# Changes to a minibinder against ribonuclease VapC

The target was ribonuclease VapC from Gammaproteobacteria.

Target sequence: MKARYMMDTDTCIYLKNRRPPAIAERFRSLQWGEVVMSVITFGELYNGAMKSQETTAALNNVNRLGERLPVQFLSVEVAKSYAIIRSSLEKKGAIIGGNDLWIAAHAMTLDLTVITNNTKEFNRVENLRIENWV

Starting binder sequence: MSEEEIIKKYQKAFKDILKSAKEGKISEEEANKAMQELFQDLMKNKDLSPEGKAKVLMFMLNEFMEFMQ

A model of the two together, with the target as the first chain:
Amino acid sequence: MKARYMMDTDTCIYLKNRRPPAIAERFRSLQWGEVVMSVITFGELYNGAMKSQETTAALNNVNRLGERLPVQFLSVEVAKSYAIIRSSLEKKGAIIGGNDLWIAAHAMTLDLTVITNNTKEFNRVENLRIENWV
Amino acid sequence: MSEEEIIKKYQKAFKDILKSAKEGKISEEEANKAMQELFQDLMKNKDLSPEGKAKVLMFMLNEFMEFMQ
Repeated sequence: MKARYMMDTDTCIYLKNRRPPAIAERFRSLQWGEVVMSVITFGELYNGAMKSQETTAALNNVNRLGERLPVQFLSVEVAKSYAIIRSSLEKKGAIIGGNDLWIAAHAMTLDLTVITNNTKEFNRVENLRIENWV
Repeated sequence: MSEEEIIKKYQKAFKDILKSAKEGKISEEEANKAMQELFQDLMKNKDLSPEGKAKVLMFMLNEFMEFMQ
């Protein structure tokens, strides 16, 4: 099965919380493995879960989400892509958030479309394919 | 083995992969495979609490980001 989409952190939160329902409907139309998440997103979700009053349950929920959206670990190639994209954006004065930049580099390296509602920031990355499912 | 000892074992294994790659003892492709396998092994480890897995994961991400810059 070939991945097609990398879901960003905010959209993963929407999916986990089942709101809005359009995200869940679109997700259900795809086969397992077509939508993945970056380990950057997984780490952000873990960090958020560590702040929960019910930490163990929250972490287990994040683990279950990672089974539904296979977690992609970083590679040297992603780091090289990150450096190139960062340099280009810095020259344009168009820096985006640090974790968003890692997610963009990850998706570019794997040739995936980013699913996000933060289209303004991600659109700053040249040649990145973006969809908004909300 | 205590949970703390398991955590340190993963942390050392990850640092060793990065060090070996930096020193040219393994290729970038070999390093990528080793890191991915260690991550998958971490997430399947039944002897670690979810909190222990979180601690190792955050260590791995921070080390990787620092190493590549």

Every structure and every effect described here came from a computed prediction of the interface, and none was measured.

## Trial 1: M60F

The starting design served as the first template. Its M60, in helix 3, rested against target F73. Phenylalanine here was predicted to leave binding about the same, and the change was not kept. F60 met the same target ring and found no other partner, so an aromatic side chain seemed to offer nothing beyond methionine.

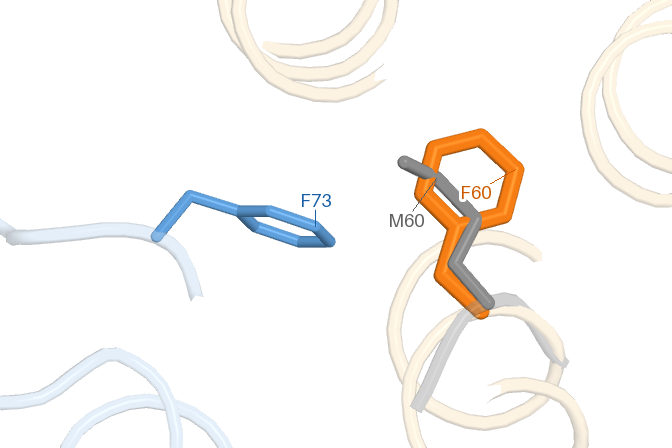
M60F beside target F73, with the old side chain in gray, the new one in orange and the target in blue. Each close-up shows one of several predicted models, with close polar atoms joined by dashes; the text goes by what most predictions agree on, which may be fewer bonds.

## Trial 2: Q69S

Q69, the binder's last residue, lay beyond helix 3 and had no stable contact with the target. Shortening it to serine made little difference to predicted binding, so the template stood. S69 was just as unengaged, which probably explained the tolerance.

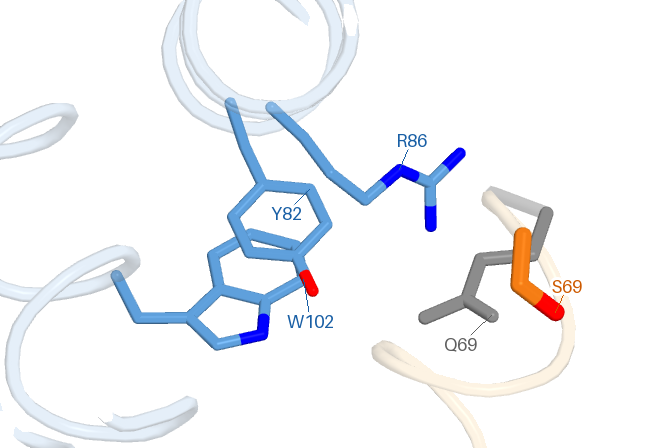
Q69S with target Y82, R86 and W102.

## Trial 3: F14M+L61I+F64Y

Binder F14, in helix 1, touched target F73. In helix 3, L61 met target V39, and F64 sat among target L74, S75, A79 and W102. Together the changes were predicted to weaken binding greatly, and they were dropped.

M14 had no lasting contact, I61 only grazed target I40, and Y64 kept target L74 and S75 but lost A79 and W102. The tyrosine hydroxyl may have been a poor match for that largely nonpolar site, but all three positions lost packing and none could be blamed alone.

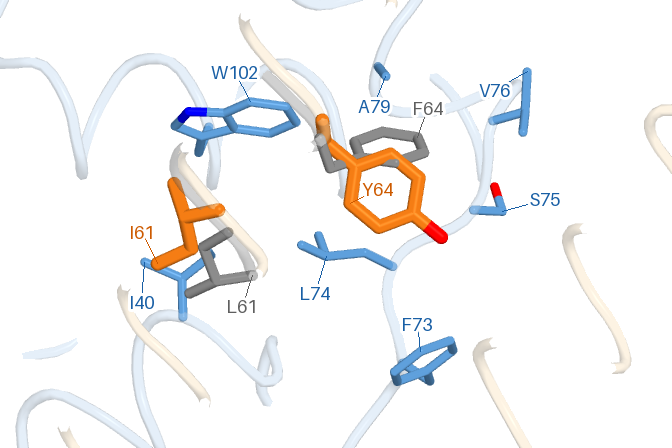
F64Y and L61I, with the old binder laid onto the new pose, among target I40, F73, L74, S75, V76, A79 and W102.

## Trial 4: K53R+L57E+M58A

Along binder helix 3, K53 brushed target Y46, L57 lay against target F42 and Y46, and M58 covered target G43. Predicted binding was far weaker with this set, which was discarded.

R53 made only glancing contact with target Y46 and N63, E57 retained just F42, and A58 no longer held any target residue. Binder F64 also lost target W102. A carboxylate against an aromatic surface and a gap over the glycine were both plausible costs, though the trial did not separate them.

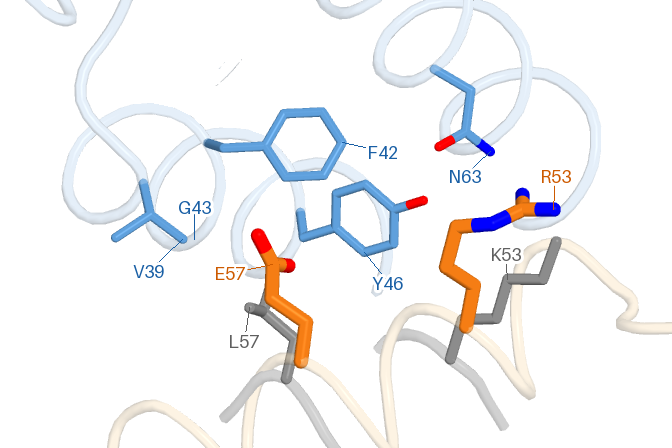
L57E and K53R with target V39, F42, G43, Y46 and N63.

## Trial 5: L57F

Binder L57, the neighbor of target F42 and Y46, was changed alone to phenylalanine. This was predicted to weaken binding sharply, and leucine stayed.

The ring reached target V39 and G43 as well as F42 and Y46. However, binder F39 and L61 both lost target V39, and binder M58 lost G43. The larger side chain may have been too bulky for the space between the helices, even though it touched more of the target.

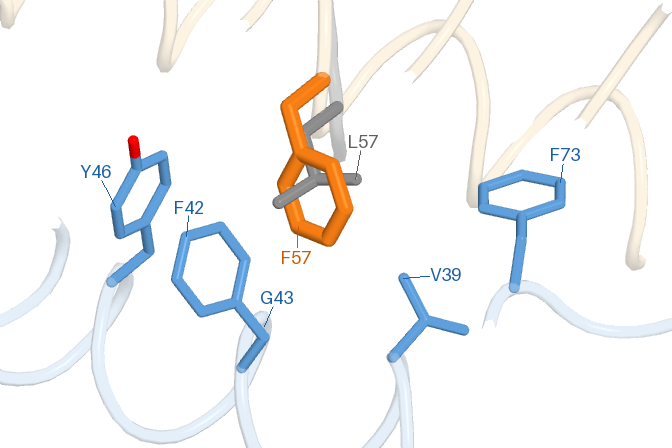
L57F with target V39, F42, G43, Y46 and F73.

## Trial 6: M65K

Near the end of binder helix 3, M65 leaned on target W102. Lysine was predicted to strengthen binding, and M65K entered the template.

K65 preserved the tryptophan contact and added a hydrogen bond to target N99. Lysine probably suited the site because its hydrocarbon stem could lie along the ring while its amino group reached a polar partner.

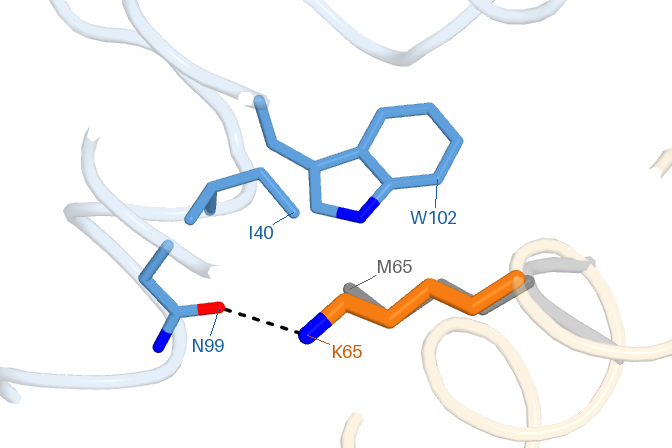
M65K with target I40, N99 and W102.

## Trial 7: F39E

From helix 2, binder F39 reached a patch formed by target V39, F42, V71 and F73. Glutamate weakened predicted binding relative to the new template and was rejected. E39 touched only target F73, suggesting that a smaller, charged side chain could not cover this hydrophobic surface.

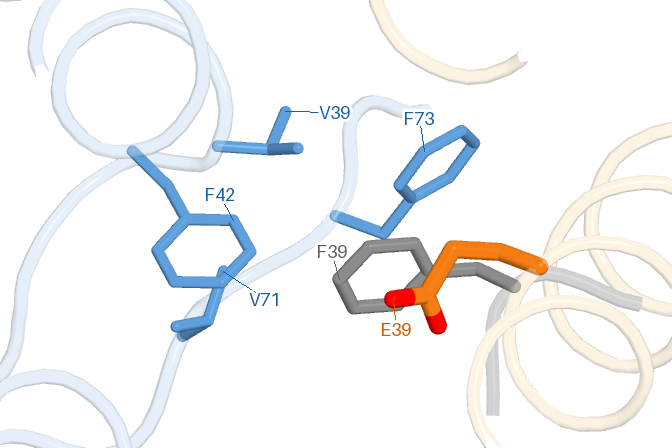
F39E with target V39, F42, V71 and F73.

## Trial 8: K65Y

The template's K65 lay against target W102 and hydrogen-bonded to N99. With tyrosine in its place, binding was predicted to weaken, so lysine remained. Y65 touched target I40 and W102 but made no bond to N99. The added nonpolar contact apparently did not make up for the lost polar one.

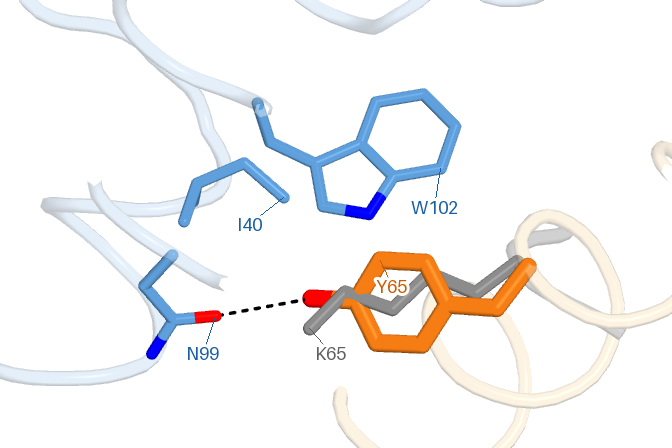
K65Y with target I40, N99 and W102.

## Trial 9: E28D+N32D+K65L

In binder helix 2, E28 touched target V76 and formed a salt bridge with K80, close to the like charge of E77. Binder N32 met target S75 and hydrogen-bonded to E77 and the V76 backbone, while binder K65 engaged target N99 and W102. The combination was predicted to weaken binding and was not adopted.

D28 kept the V76 contact and the salt bridge. D32 lay against S75 and V76 and kept the backbone bond, but lost the bond to E77. L65 held W102 without bonding to N99. Elsewhere, binder E51 lost target M50 and T55, and binder A54 lost M50. The missing hydrogen bonds were likely contributors, although no single change was isolated.

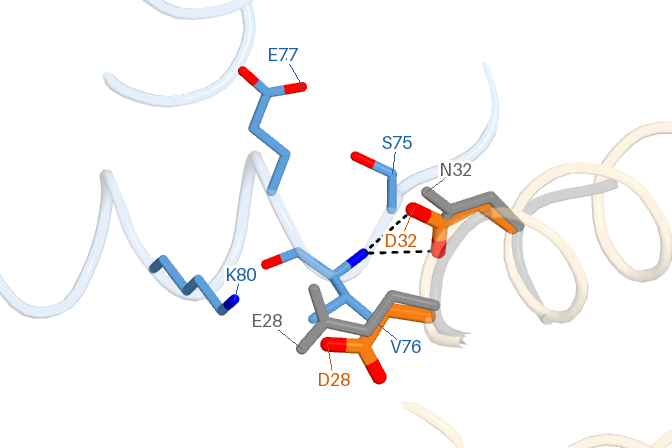
N32D and E28D with target S75, V76, E77 and K80.

## Trial 10: A54Y

Binder A54, in helix 3, sat against target Y46 and M50. Predicted binding was essentially unchanged by tyrosine, and the template kept alanine. Y54 retained both partners and also touched and hydrogen-bonded to target N47. The site evidently had room, but the contacts did not explain why the extra bond brought no gain.

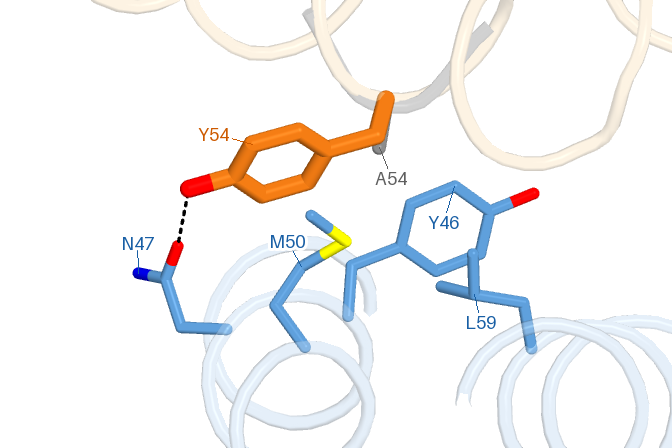
A54Y with target Y46, N47, M50 and L59.

## Trial 11: A54E

The same binder alanine, beside target Y46 and M50, was next changed to glutamate. This was predicted to neither strengthen nor weaken binding appreciably, and it was not carried forward.

E54 kept both contacts and hydrogen-bonded to target N47, and binder M43 gained target Y46. Meanwhile binder E51 lost target T55 and L59 and its hydrogen bond to T56. The gains and losses may have canceled.

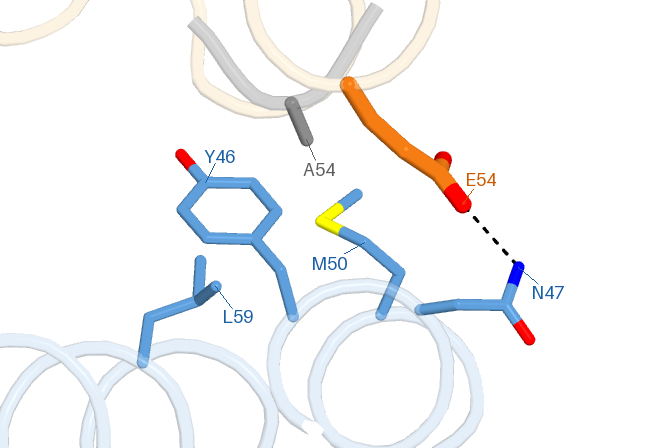
A54E with target Y46, N47, M50 and L59.

## Trial 12: L57I

Binder L57, against target F42 and Y46, was replaced by its isomer isoleucine. Predicted binding held about level, leaving the template as it was. I57 met the same aromatic residues, and binder L61 picked up target I40. Different branching seemed acceptable in an aliphatic side chain of this size.

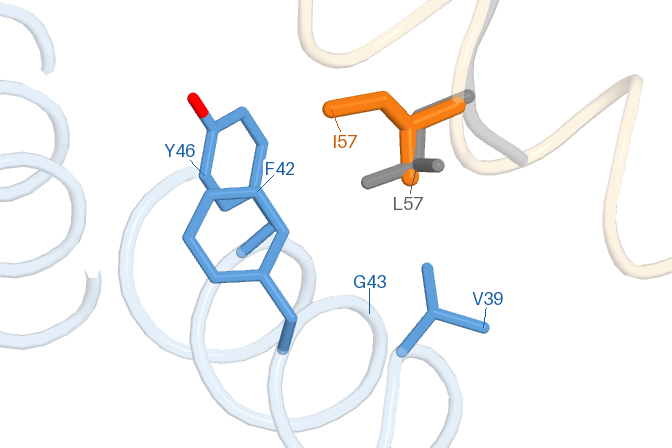
L57I with target V39, F42, G43 and Y46.

## Trial 13: L57F

Phenylalanine again replaced binder L57 at target F42 and Y46, this time in the template carrying K65. Once more the prediction was a large weakening of binding, and the change was dropped.

F57 touched target V39, F42, G43 and Y46, but no losses appeared elsewhere. Displaced neighbors therefore could not account for both phenylalanine results. A poor fit for the rigid ring remained plausible, though the contacts alone did not show it.

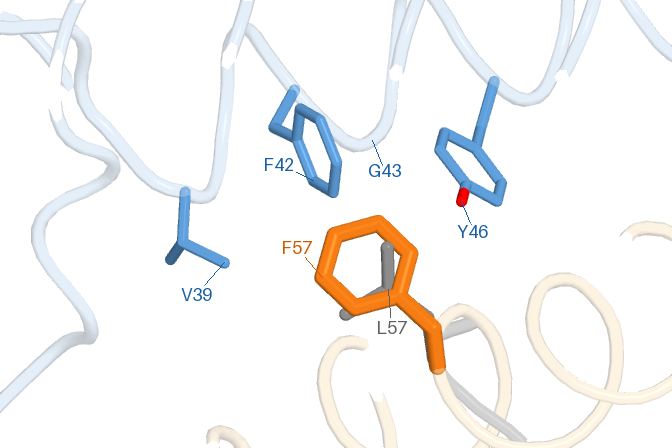
L57F with target V39, F42, G43 and Y46.

## Trial 14: L61F

One helical turn further on, binder L61 rested on target V39. Phenylalanine was predicted to weaken binding severely, so leucine was retained.

F61 met target I40 instead of V39. Near the start of the same helix, binder E51 lost its hold on target T55, T56 and L59. Such distant losses suggested that accommodating the ring altered how helix 3 lay on the target.

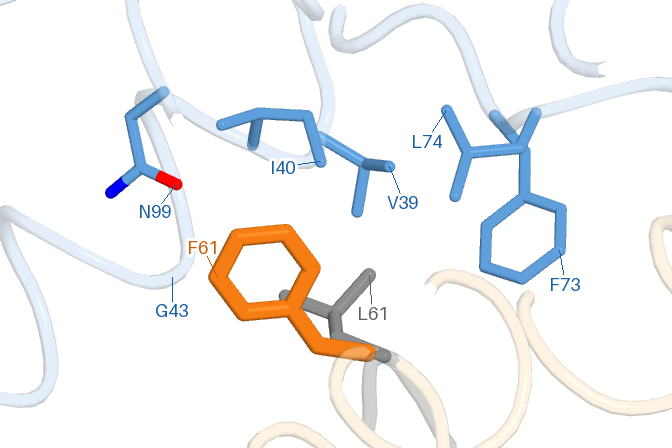
L61F with target V39, I40, G43, F73, L74 and N99.

## Trial 15: A21W+E28D+L57V

Binder A21, in helix 1, had no persistent target contact. Binder E28 touched target V76 and paired with K80 near E77, and binder L57 lay on target F42 and Y46. These changes together were predicted to strengthen binding, and all three joined K65 in the template.

W21 reached target V76, D28 kept the interactions of E28, and V57 touched only Y46. Binder M58 moved from target G43 to N47, binder L61 gained I40, and binder E51 and A54 lost M50. Tryptophan may have buried more of V76, and valine may have let helix 3 settle differently, but the gain could be assigned only to the set.

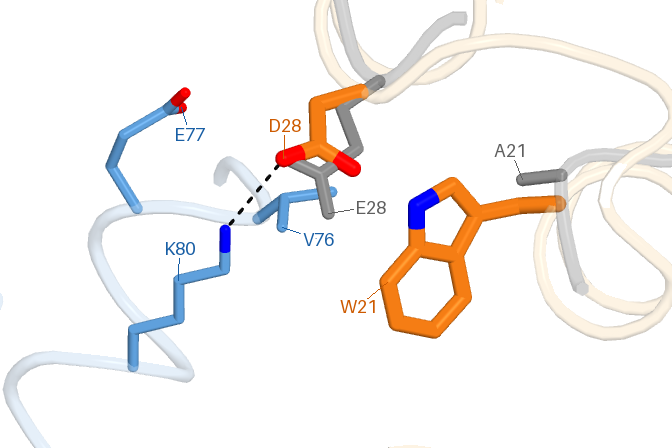
E28D and A21W with target V76, E77 and K80.

## Trial 16: F14A+F39M+Q69M

Binder F14 and F39 shared target F73, with F39 also covering target V39, F42 and V71. Binder Q69 skimmed target Y82, R86 and W102. Against the updated template, predicted binding was much weaker, and the set was rejected.

A14 lost its contact, M39 held only target V71 and F73, and M69 stayed peripheral. New contacts appeared between binder P50 and target N60 and between binder V57 and target F42, and binder Q36 hydrogen-bonded to the F73 backbone. However, binder M58 lost N47, and binder F64 lost A79 and W102. Removing both rings around target F73 was the likeliest cost, with their shares unresolved.

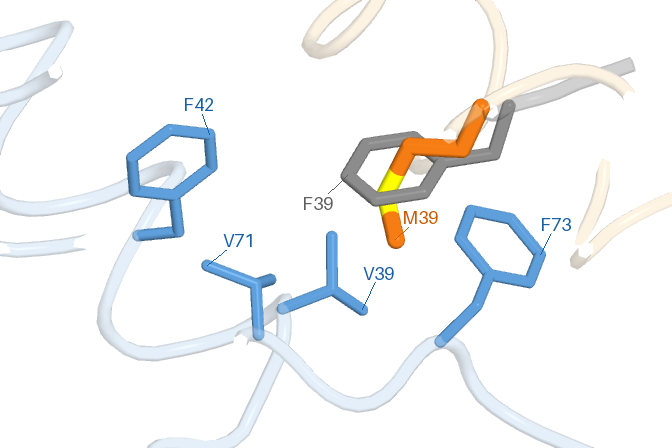
F39M with target V39, F42, V71 and F73.

## Trial 17: F64L

In helix 3, binder F64 spanned target L74, S75, A79 and W102. Leucine was predicted to weaken binding and was not kept. L64 reached only L74, so hydrophobic character seemed insufficient without the length and breadth of the ring.

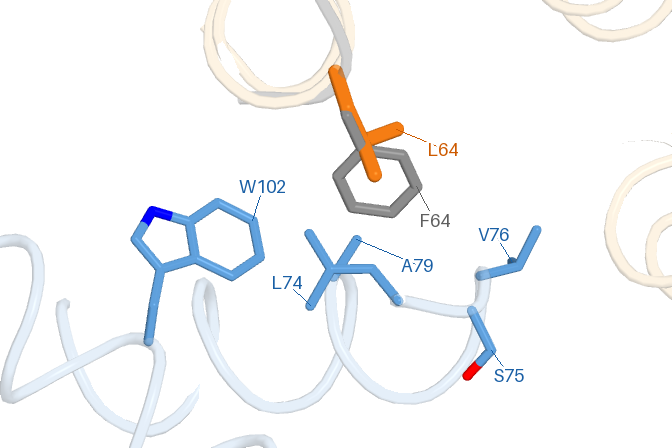
F64L with target L74, S75, V76, A79 and W102.

## Trial 18: F39L

Leucine replaced binder F39, which covered target V39, F42, V71 and F73. A large weakening of binding was predicted, and phenylalanine stayed.

L39 touched only target F73. Binder M58 shifted from target N47 to G43, and binder E51 lost its packing against T56. Since leucine gave up the same partners as glutamate had, the patch probably depended on the ring's size and shape as well as its nonpolar character.

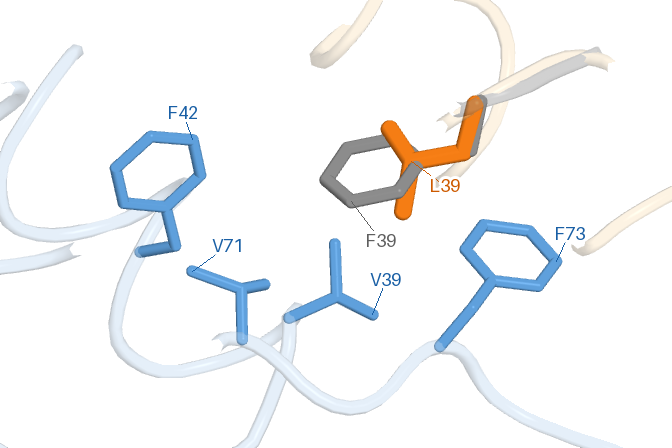
F39L with target V39, F42, V71 and F73.

## Final design: A21W+E28D+L57V+M65K

The best design was the template from trial 15. It was predicted to bind more strongly than the starting design, and its interface was modelled with confidence.

Final binder sequence: MSEEEIIKKYQKAFKDILKSWKEGKISDEEANKAMQELFQDLMKNKDLSPEGKAKVVMFMLNEFKEFMQ

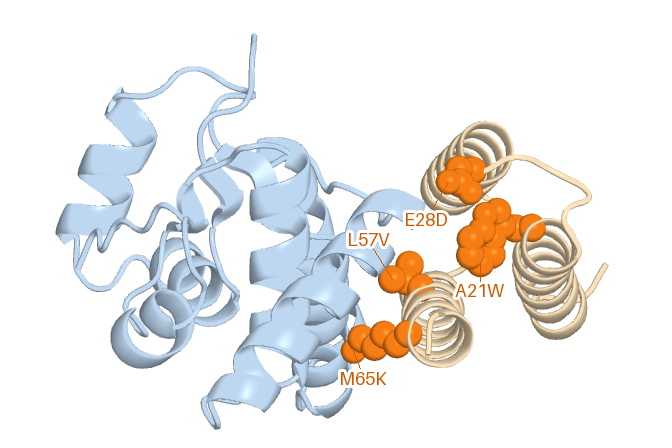
The whole final complex, with the target in pale blue, the binder in pale orange and side chains that differ from the start as orange spheres.

## What the predictions favored

Nonpolar packing carried the modelled interface. The predictions favored phenylalanine at binder position 39, over target V39, F42, V71 and F73, and at position 64, among target L74, S75, A79 and W102. They favored leucine at 61, against target V39 and I40, and a modest aliphatic residue at 57, beside target Y46. Leucine and isoleucine were comparable at 57, and valine belonged to the best design. Binder F14 also seemed worth keeping against target F73, though it was changed only in combinations.

Around that core, the predictions favored lysine at binder position 65, which both lay on target W102 and bonded to N99. Binder W21 over target V76 and binder D28 opposite target K80 were supported only jointly with V57. Binder N32 supplied hydrogen bonds to target V76 and E77 but was never tested alone. Positions 54, 60 and 69 tolerated the single changes tried without a predicted gain.

The predictions argued against phenylalanine at binder positions 57 and 61, smaller or charged replacements at 39, leucine at 64, and giving up the hydrogen bond from position 65 to target N99.